Nanobody variants against a Chitinophaga outer membrane lipoprotein-sorting protein

Target: MKPVKYLSVLVLLMVMAVTSTYGQSLTDILNKHYAAMGGVAKISGVKTQYVEGVTLAQGQEIPFKKWGQNNKAMRLQFEVMGTSNVQVLNQKSGWIWMPVMGQLSPEDMDSATFNAMKGMLDISGSELYDYAAKGKQVALVGKDTVEGKPAYKLKVTTKEGNVGYVFLDAGSYYIVRALNSVKIQGKEQELISEFADYSKNSEGYVYPATSTQGGGMMTLKINKMTVNQPVADSLFIKPKQQQQ

Starting nanobody, numbered sequentially: QVQLQESGGGLVQAGGSLRLSCAASGGTSSIKFMAWFRQAPGKAREFAAGIVVRTGSTDYEDSVKGRFTISRDNAKNTMYLQMNSLKPEDTAVYYCAAVVPRKGSVYIFNWFEIYWGKGTQVTVSS

In silico complex, binder last:
């Protein structure tokens, strides 16, 4: 009988050869995704962003504007019911001023709401870029079908231990679906996002011009996106409480 | 669920006045904001006037400022729109709307729900 060690060496070499002939690695898929999104220089070079668009929600169109300073501050402003409504985040806290809900002055976000939303401060060109430096783990877990097309399914685990999935179209390498779990007031909520109509702005930045949330309950359409234009710090300052 | 019923529309000559009413029922203690919208033929539905329920604070679209007055009777859960110095351009279907907080969403656009009335026609002849 031959020694077990010789058999173990042959089996190991066969396994390595078999694994080297299987499909694309995570690294290869991500590099193609970065290329599809305009390349690493575009993705990593986002310092500021400005977005104009409309959200189709509540049976009406809600115009919005968004300003971002990457990893520093974000302002979302939207017009509904004749009111101008504002959400601002920075790295430590956030505030909300929504006259549509009867607020006459800005109010601080509670910590649970802030923690659920602070990921919006990352305005880089792809949430998958530099994921390890962002404290995330990303793994290729297989293929699935999105809108009748093959897609790579990526498992994303945040540094807080939250698990989500990102789906890359196997032909375009665009993100076409995301599944995320968040906790609000102690309740687990699953968020389903779908992305479509990928466009390139005049500066060469690629973005999904249409996205849907909650299986189509809310549709967001981007009409304009600019990158690295000046964004004033004063946009993110909480207004002083109105004196009577 | 909140239900809204408009009344008081009709035909009026230019320079005339109308008073619209919106009666709210069902879950009315949750209402935070109420408004009048109008939709002219071939145009989008547009904000005309709004009122914060708790404080009575009001706001108006520029084209109706000084001519329209929004008010609310809290005891009757009824909102009013007094429309004076009416113009043919004010011809529209007028809708009542009410805003109620919605719980448990990370989507800020879902932190409120808007309820609509069926509308009442206002026609201003020259």
């Amino acid at each position: 009988m031959k020694p077990v060690k010789y058999l173990s060496v042959l089996v190991l070499l066969m396994v390595m050869a078999v694994t080297s002939t299987y499909g694309q690695s995570l690294t290869d898929i991500l590099n193609k995704h970065y290329a599809a999104m305009g390349g690493v220089a575009k993705i990593s070079g986002v310092k500021t962003q400005y977005v104009e668009g409309v959200t189709l929600a509540q049976g009406q169109e809600i115009p919005f504007k968004k300003w971002g300073q990457n990893n520093k501050a974000m302002r979302l402003q939207f017009e509904v019911m004749g009111t101008s409504n504002v959400q601002v985040l920075n790295q430590k806290s956030g505030w909300i001023w929504m006259p549509v809900m009867g607020q006459l002055s800005p109010e601080d976000m509670d910590s649970a709401t802030f923690n659920a939303m602070k990921g919006m401060l990352d305005i880089s060109g792809s949430e998958l870029y530099d994921y390890a430096a962002k404290g995330k783990q990303v793994a290729l877990v297989g293929k699935d079908t999105v809108e009748g097309k093959p897609a790579y399914k990526l498992k994303v685990t945040t540094k807080e231990g939250n698990v989500g999935y990102v789906f890359l179209d196997a032909g375009s390498y665009y993100i076409v679906r995301a599944l995320n779990s968040v906790k609000i007031q102690g309740k687990e909520q699953e968020l389903i996002s779908e992305f479509a109509d990928y466009s390139k702005n005049s500066e060469g930045y690629v973005y999904p011009a249409t996205s849907t949330q909650g299986g189509g309950m809310m549709t967001l359409k981007i009409n304009k996106m600019t990158v690295n234009q000046p964004v004033a710090d004063s946009l993110f300052i909480k207004p002083k409480q109105q004196q009577q | 669920q909140v239900q809204l019923q408009e009344s008081g529309g009709g035909l009026v000559q230019a320079g005339g006045s109308l008073r619209l009413s919106c009666a709210a029922s069902g879950g009315t203690s949750s209402i935070k904001f109420m408004a009048w919208f109008r939709q002219a033929p071939g145009k989008a539905r547009e904000f005309a006037a709004g009122i914060v329920v708790r404080t009575g604070s009001t706001d108006y679209e520029d084209s109706v400022k000084g001519r329209f007055t929004i008010s609310r009777d809290n005891a009757k859960n009824t909102m009013y729109l007094q429309m004076n110095s009416l113009k043919p351009e004010d011809t529209a279907v007028y809708y009542c709307a009410a805003v109620v907080p919605r719980k448990g969403s990370v989507y800020i656009f879902n932190w409120f729900e808007i309820y609509w009335g069926k509308g009442t026609q206002v026609t201003v002849s020259s």

All structures and binding outcomes here are predicted from models of the complex, not measured.

With the starting nanobody as the reference, what do the replacements V52I, Y107W and I108R do? V52 touches the target's G102, Y107 its L191, Q213 and M218, and I108 its F78, Q87 and M98.

Result: The variant is a poorer predicted binder. I52 keeps its contact, but W107 moves to the target's M117, losing a hydrogen bond to Q213, which R108 only grazes. Arginine probably suits the largely nonpolar site poorly.

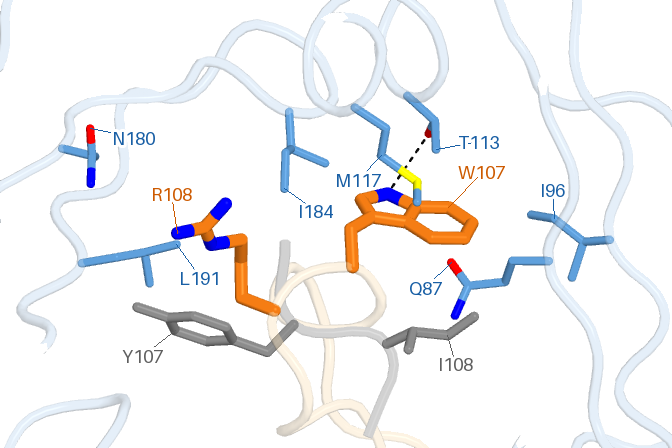
Y107W and I108R near the target's Q87, M117 and L191, with old side chains gray, new ones orange and target residues blue. Only one of the repeated predictions is pictured each time, with dashes for its possible hydrogen bonds; a bond that most other predictions lack is treated as absent in the text.

How do F33M, Y107M and W111F fare? Besides Y107's contacts, F33 meets the target's M81 and T83, and W111 its I96, M98, T113 and M117.

Result: This is a poorer predicted binder. M33 adds the target's V100, M107 meets Y6 and L191, and F111 meets Q87 and M98. The nanobody's I108 loses its contacts, suggesting that the smaller side chains unsettle CDR3.

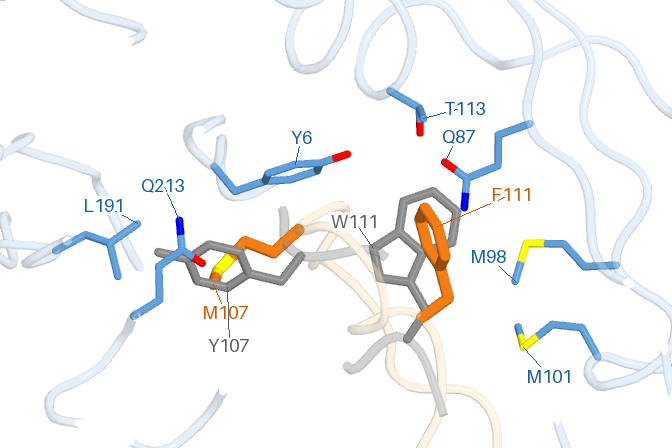
W111F and Y107M near the target's Y6, Q87, M98 and L191.

What about T55I, P101S and F112I? The nanobody's T55 touches the target's L104, P101 grazes M101, and F112 lies against F78, V80, M98 and V100, with a backbone hydrogen bond to Q58.

Result: It is an equally good predicted binder, or nearly so, and the reference stays. I55 keeps the target's L104, S101 touches M101, and I112 meets V80 and M101. New contacts may offset those lost.

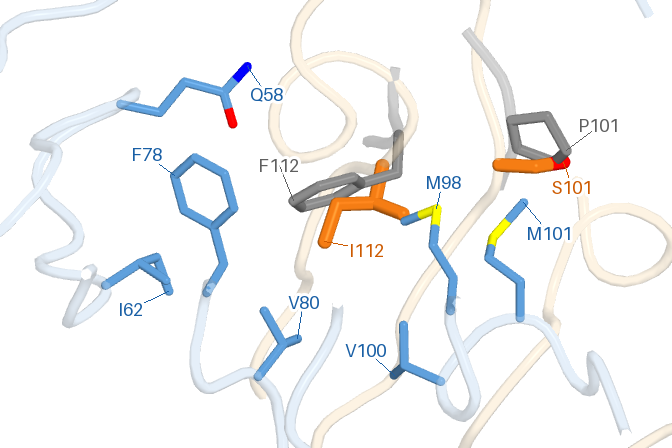
F112I and P101S near the target's V80, M98 and M101.

What follows from V99L, N110L and E113Q in CDR3? V99 touches the target's M81 and V100, while N110 and E113 only brush Q58.

Result: A better predicted binder emerges and becomes the reference, with all three replacements carried forward. L99 keeps the same partners, L110 reaches the target's M217 and M218, and Q113 settles against Q58. Covering methionines with leucine plausibly helps, though no replacement is tested alone.

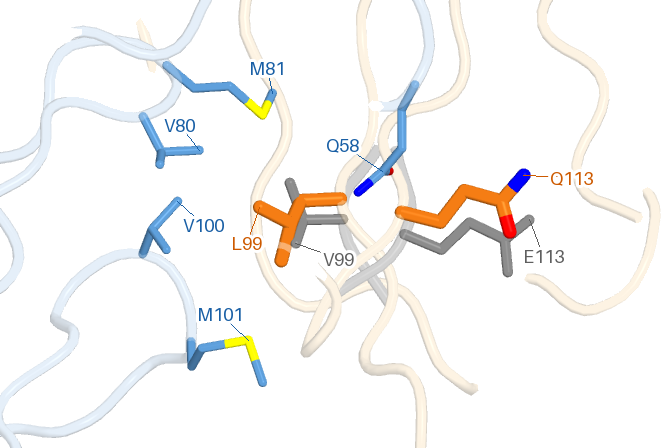
V99L and E113Q near the target's Q58, M81 and V100.

How do D59E, A97M and Y107K compare? D59 and A97 skim the target's G82 and M81 respectively, and Y107 rests on L191, Q213 and M218.

Result: They make a poorer predicted binder, with a shifted pose. E59 and M97 press closer to their partners, but K107 hardly reaches the target's D110 and T113. Lysine probably cannot supply the ring's broad packing.

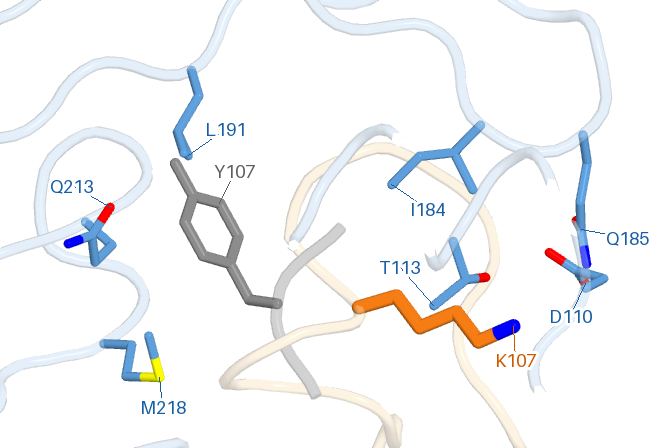
Y107K near the target's D110, T113, L191 and M218.

What happens with R102E, F112G and I114V? R102 has no stable partner, F112 touches the target's I62, V80 and M98 and bonds to Q58, and I114 meets Q60 and M81.

Result: The variant is a far poorer predicted binder, with no reliable placement on the target. Glycine may leave a nonpolar gap and loosen the loop.

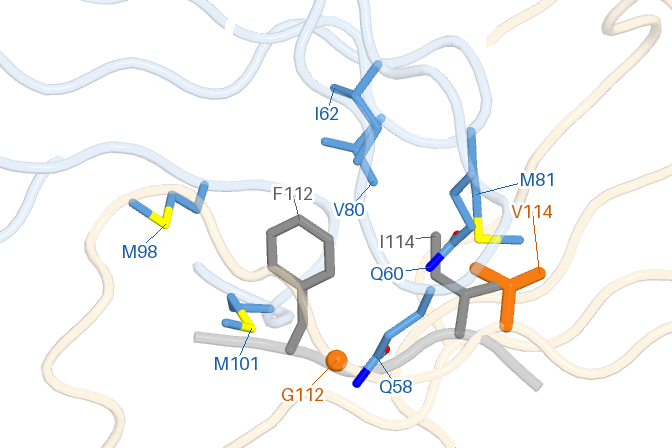
F112G and I114V near the target's Q58, V80, M81 and M98.

And K103P, Y107D and F109L? K103 lacks a steady contact, Y107 meets the target's L191, Q213 and M218, and F109 sits among T55, I62, F64, L76, F78 and M218.

Result: This is a much poorer predicted binder, and the pose moves. P103 skims the target's I184, Q185 and Q189, D107 only grazes Q213, and L109 retains F78 and M218. Aspartate in nonpolar surroundings is one plausible cause.

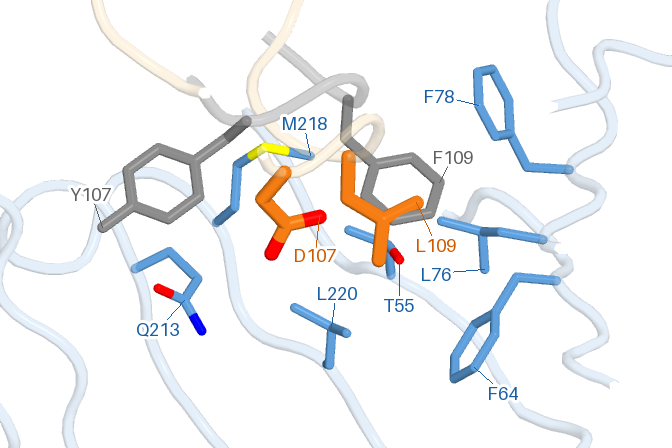
F109L and Y107D near the target's F78, Q213 and M218.

What comes of F33D, L99I and F109Y? F33 and L99 share the target's M81 and V100, and F109 occupies the hydrophobic pocket around I62 and F78.

Result: A far poorer predicted binder results, without a trustworthy pose. A charge beside methionine or a buried hydroxyl could each be costly.

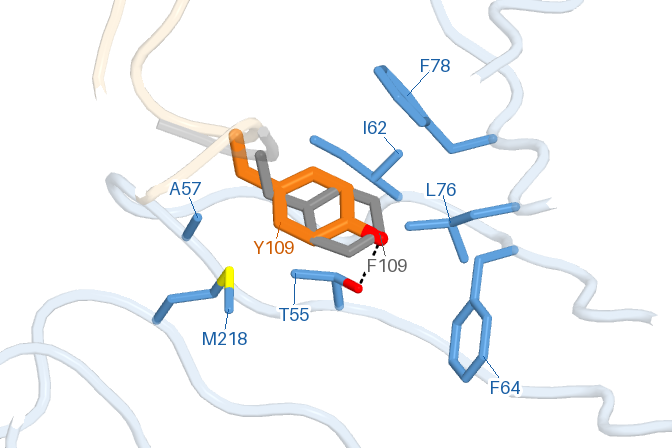
F109Y near the target's I62, F64, L76 and F78.

How do R54Y, F109D and W111V perform? R54 brushes the target's G102 and L104, F109 fills its pocket, and W111 touches I96.

Result: They give a much poorer predicted binder whose position is uncertain. Burying aspartate in the oily pocket is a likely penalty.

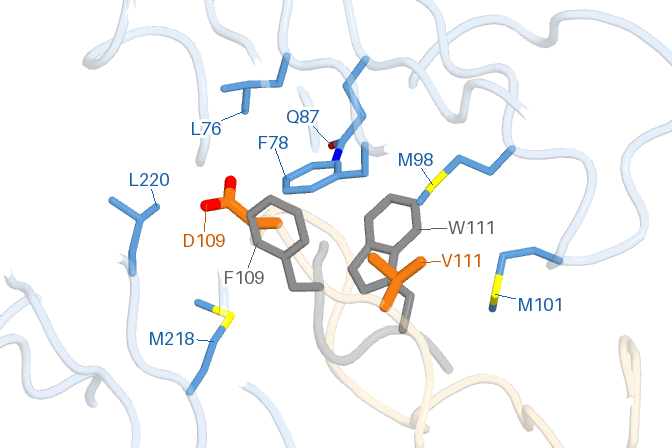
F109D and W111V near the target's L76, F78 and M98.

What is the effect of L99I, V106K and F109W? L99 touches the target's M81 and V100, V106 meets I184 and L191, and F109 lies in the pocket.

Result: The variant is a far poorer predicted binder, in an altered pose. I99 keeps its partners, K106 turns to the target's M120, and W109 moves to L191, Q213, M217 and M218. Despite new hydrogen bonds to Q58 and Q213, tryptophan may be too bulky for the pocket.

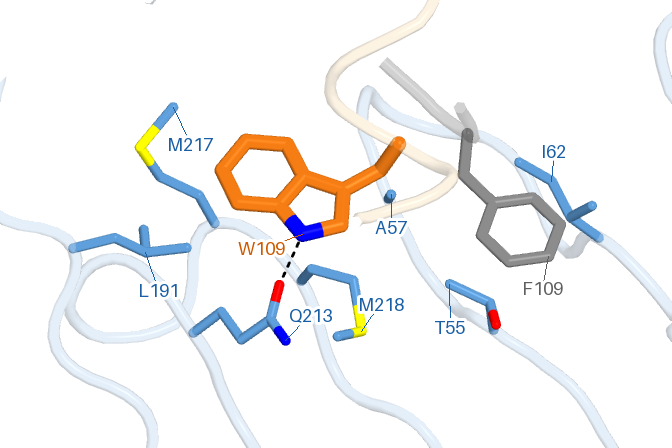
F109W near the target's I62, L191, Q213 and M218.

What about P101N, S105D and I108G? P101 touches the target's M101, S105 grazes I184, and I108 nestles among F78, Q87, I96 and M98.

Result: This is a much poorer predicted binder, with no dependable pose. Removing isoleucine probably empties a hydrophobic site, and losing proline may add flexibility.

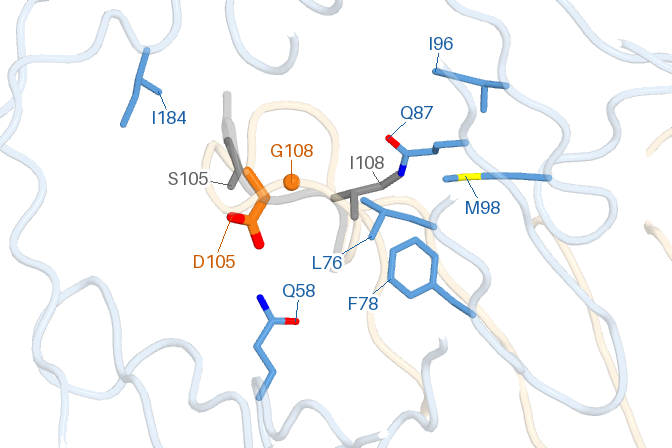
I108G and S105D near the target's F78, I96, M98 and I184.

How do D59S, S105V and F109L fare? D59 skims the target's G82, S105 skims I184, and F109 fills the pocket by I62 and F78.

Result: The variant is a better predicted binder and becomes the reference, keeping all three replacements. S59 has no stable contact, V105 rests on the target's I184, and L109 holds T55, I62, F78 and M218. The nanobody's V106 gains a backbone hydrogen bond to the target's Q87. Valine plausibly suits I184, and leucine can evidently serve in the pocket, so the earlier loss with F109L probably involved the accompanying replacements.

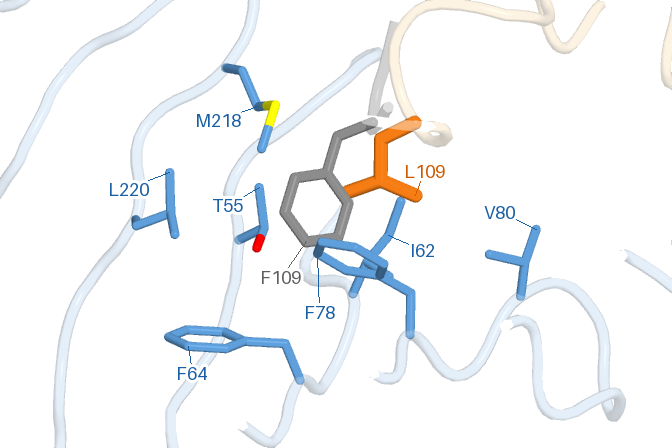
F109L near the target's T55, I62, F78 and M218.

What do K32F, K103N and Q113T do? K32 touches the target's M101, K103 now hydrogen-bonds to Q185, and Q113 brushes Q58.

Result: They yield a far poorer predicted binder that cannot be placed reliably. These few contacts do not readily explain so large a drop.

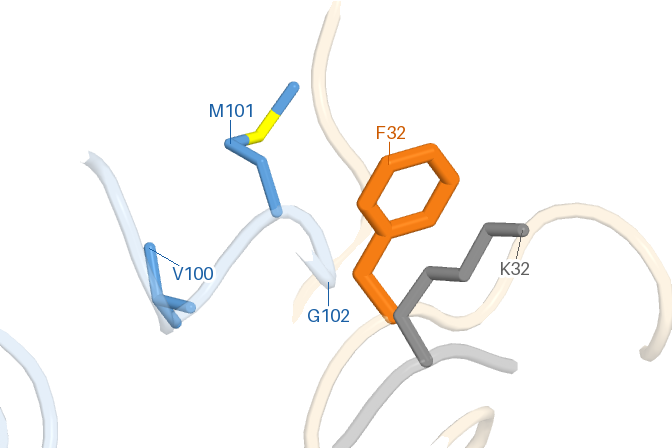
K32F near the target's V100, M101 and G102.

And R54T, W111N and F112L? R54 hydrogen-bonds to the backbone of the target's G102, W111 touches I96, and F112 meets Q58, V80 and M98.

Result: This is a much poorer predicted binder. T54 keeps the bond, but N111 has no steady partner, and L112 keeps its backbone bond to the target's Q58 while turning toward M101. Losing both rings may weaken CDR3's packing.

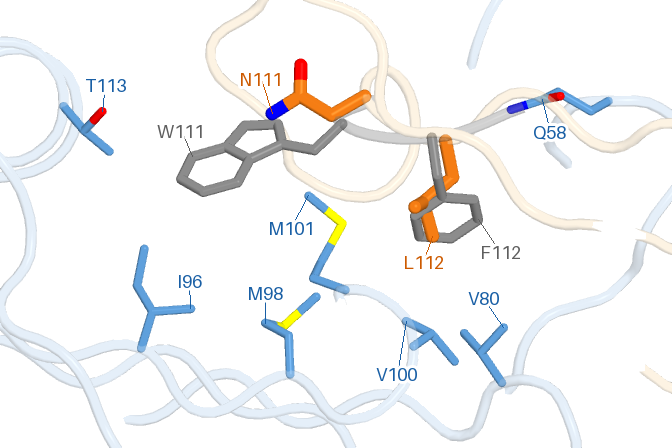
F112L and W111N near the target's V80, I96, M98 and M101.

What happens with A35V, Y107H and F112L? A35 touches the target's M81, Y107 now meets L76, M120, Q213 and M218, and F112 lies against Q58, V80 and M98.

Result: A far poorer predicted binder comes out, with no credible pose. Valine may crowd the target's M81, and histidine may be too small and polar for tyrosine's site.

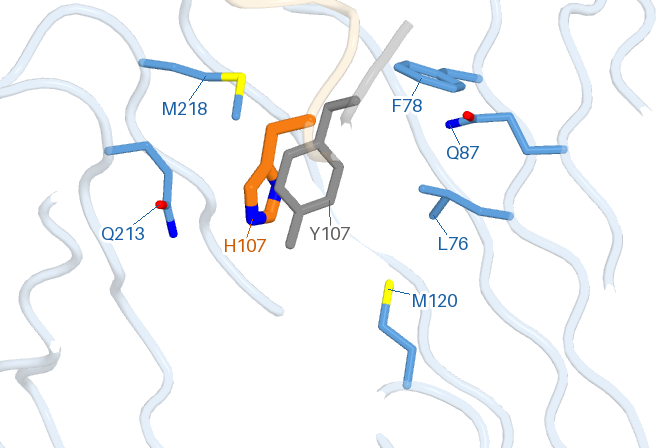
Y107H near the target's L76, M120, Q213 and M218.

How do Y107H, W111S and Q113E compare? Y107 spans the target's L76, M120, Q213 and M218, W111 touches I96, and Q113 grazes Q58.

Result: The variant is a much poorer predicted binder. H107 meets the target's F78 and M218, S111 skims M98 and M101, and E113 still grazes Q58. The nanobody's V105 and V106 lose contacts too, suggesting that the large rings support the loop.

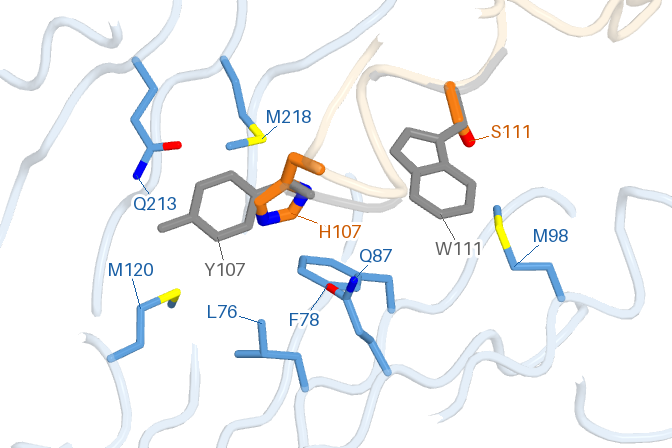
Y107H and W111S near the target's F78, M98 and M218.

The best design carries D59S, V99L, S105V, F109L, N110L and E113Q. It is a far better predicted binder than the start, with a confidently modelled interface.

Its sequence: QVQLQESGGGLVQAGGSLRLSCAASGGTSSIKFMAWFRQAPGKAREFAAGIVVRTGSTSYEDSVKGRFTISRDNAKNTMYLQMNSLKPEDTAVYYCAALVPRKGVVYILLWFQIYWGKGTQVTVSS

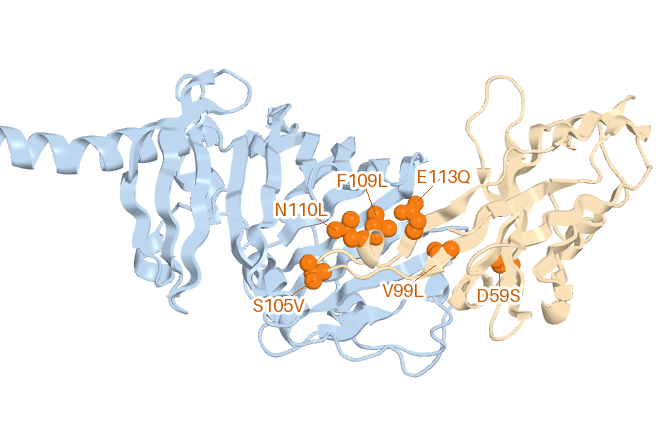
The whole final complex, with the target pale blue, the nanobody pale orange and side chains that differ from the start as orange spheres.

The predictions favor a hydrophobic CDR3: valine at 105 against the target's I184, isoleucine at 108 by F78, I96 and M98, leucine or phenylalanine at 109 by I62 and F78, and leucine at 110 on M217 and M218. They favor keeping the nanobody's aromatic Y107, W111 and F112, although one variant tolerates isoleucine at 112. Its F33, F37, F47 and L99 cover the target's M81, and backbone hydrogen bonds reach the target's Q58 and Q87.

The predictions disfavor charges at nanobody positions 105 to 109, glycine at 108 or 112, tyrosine or tryptophan at 109, and smaller residues at 107 or 111. Because replacements always come in groups, each preference is an inference.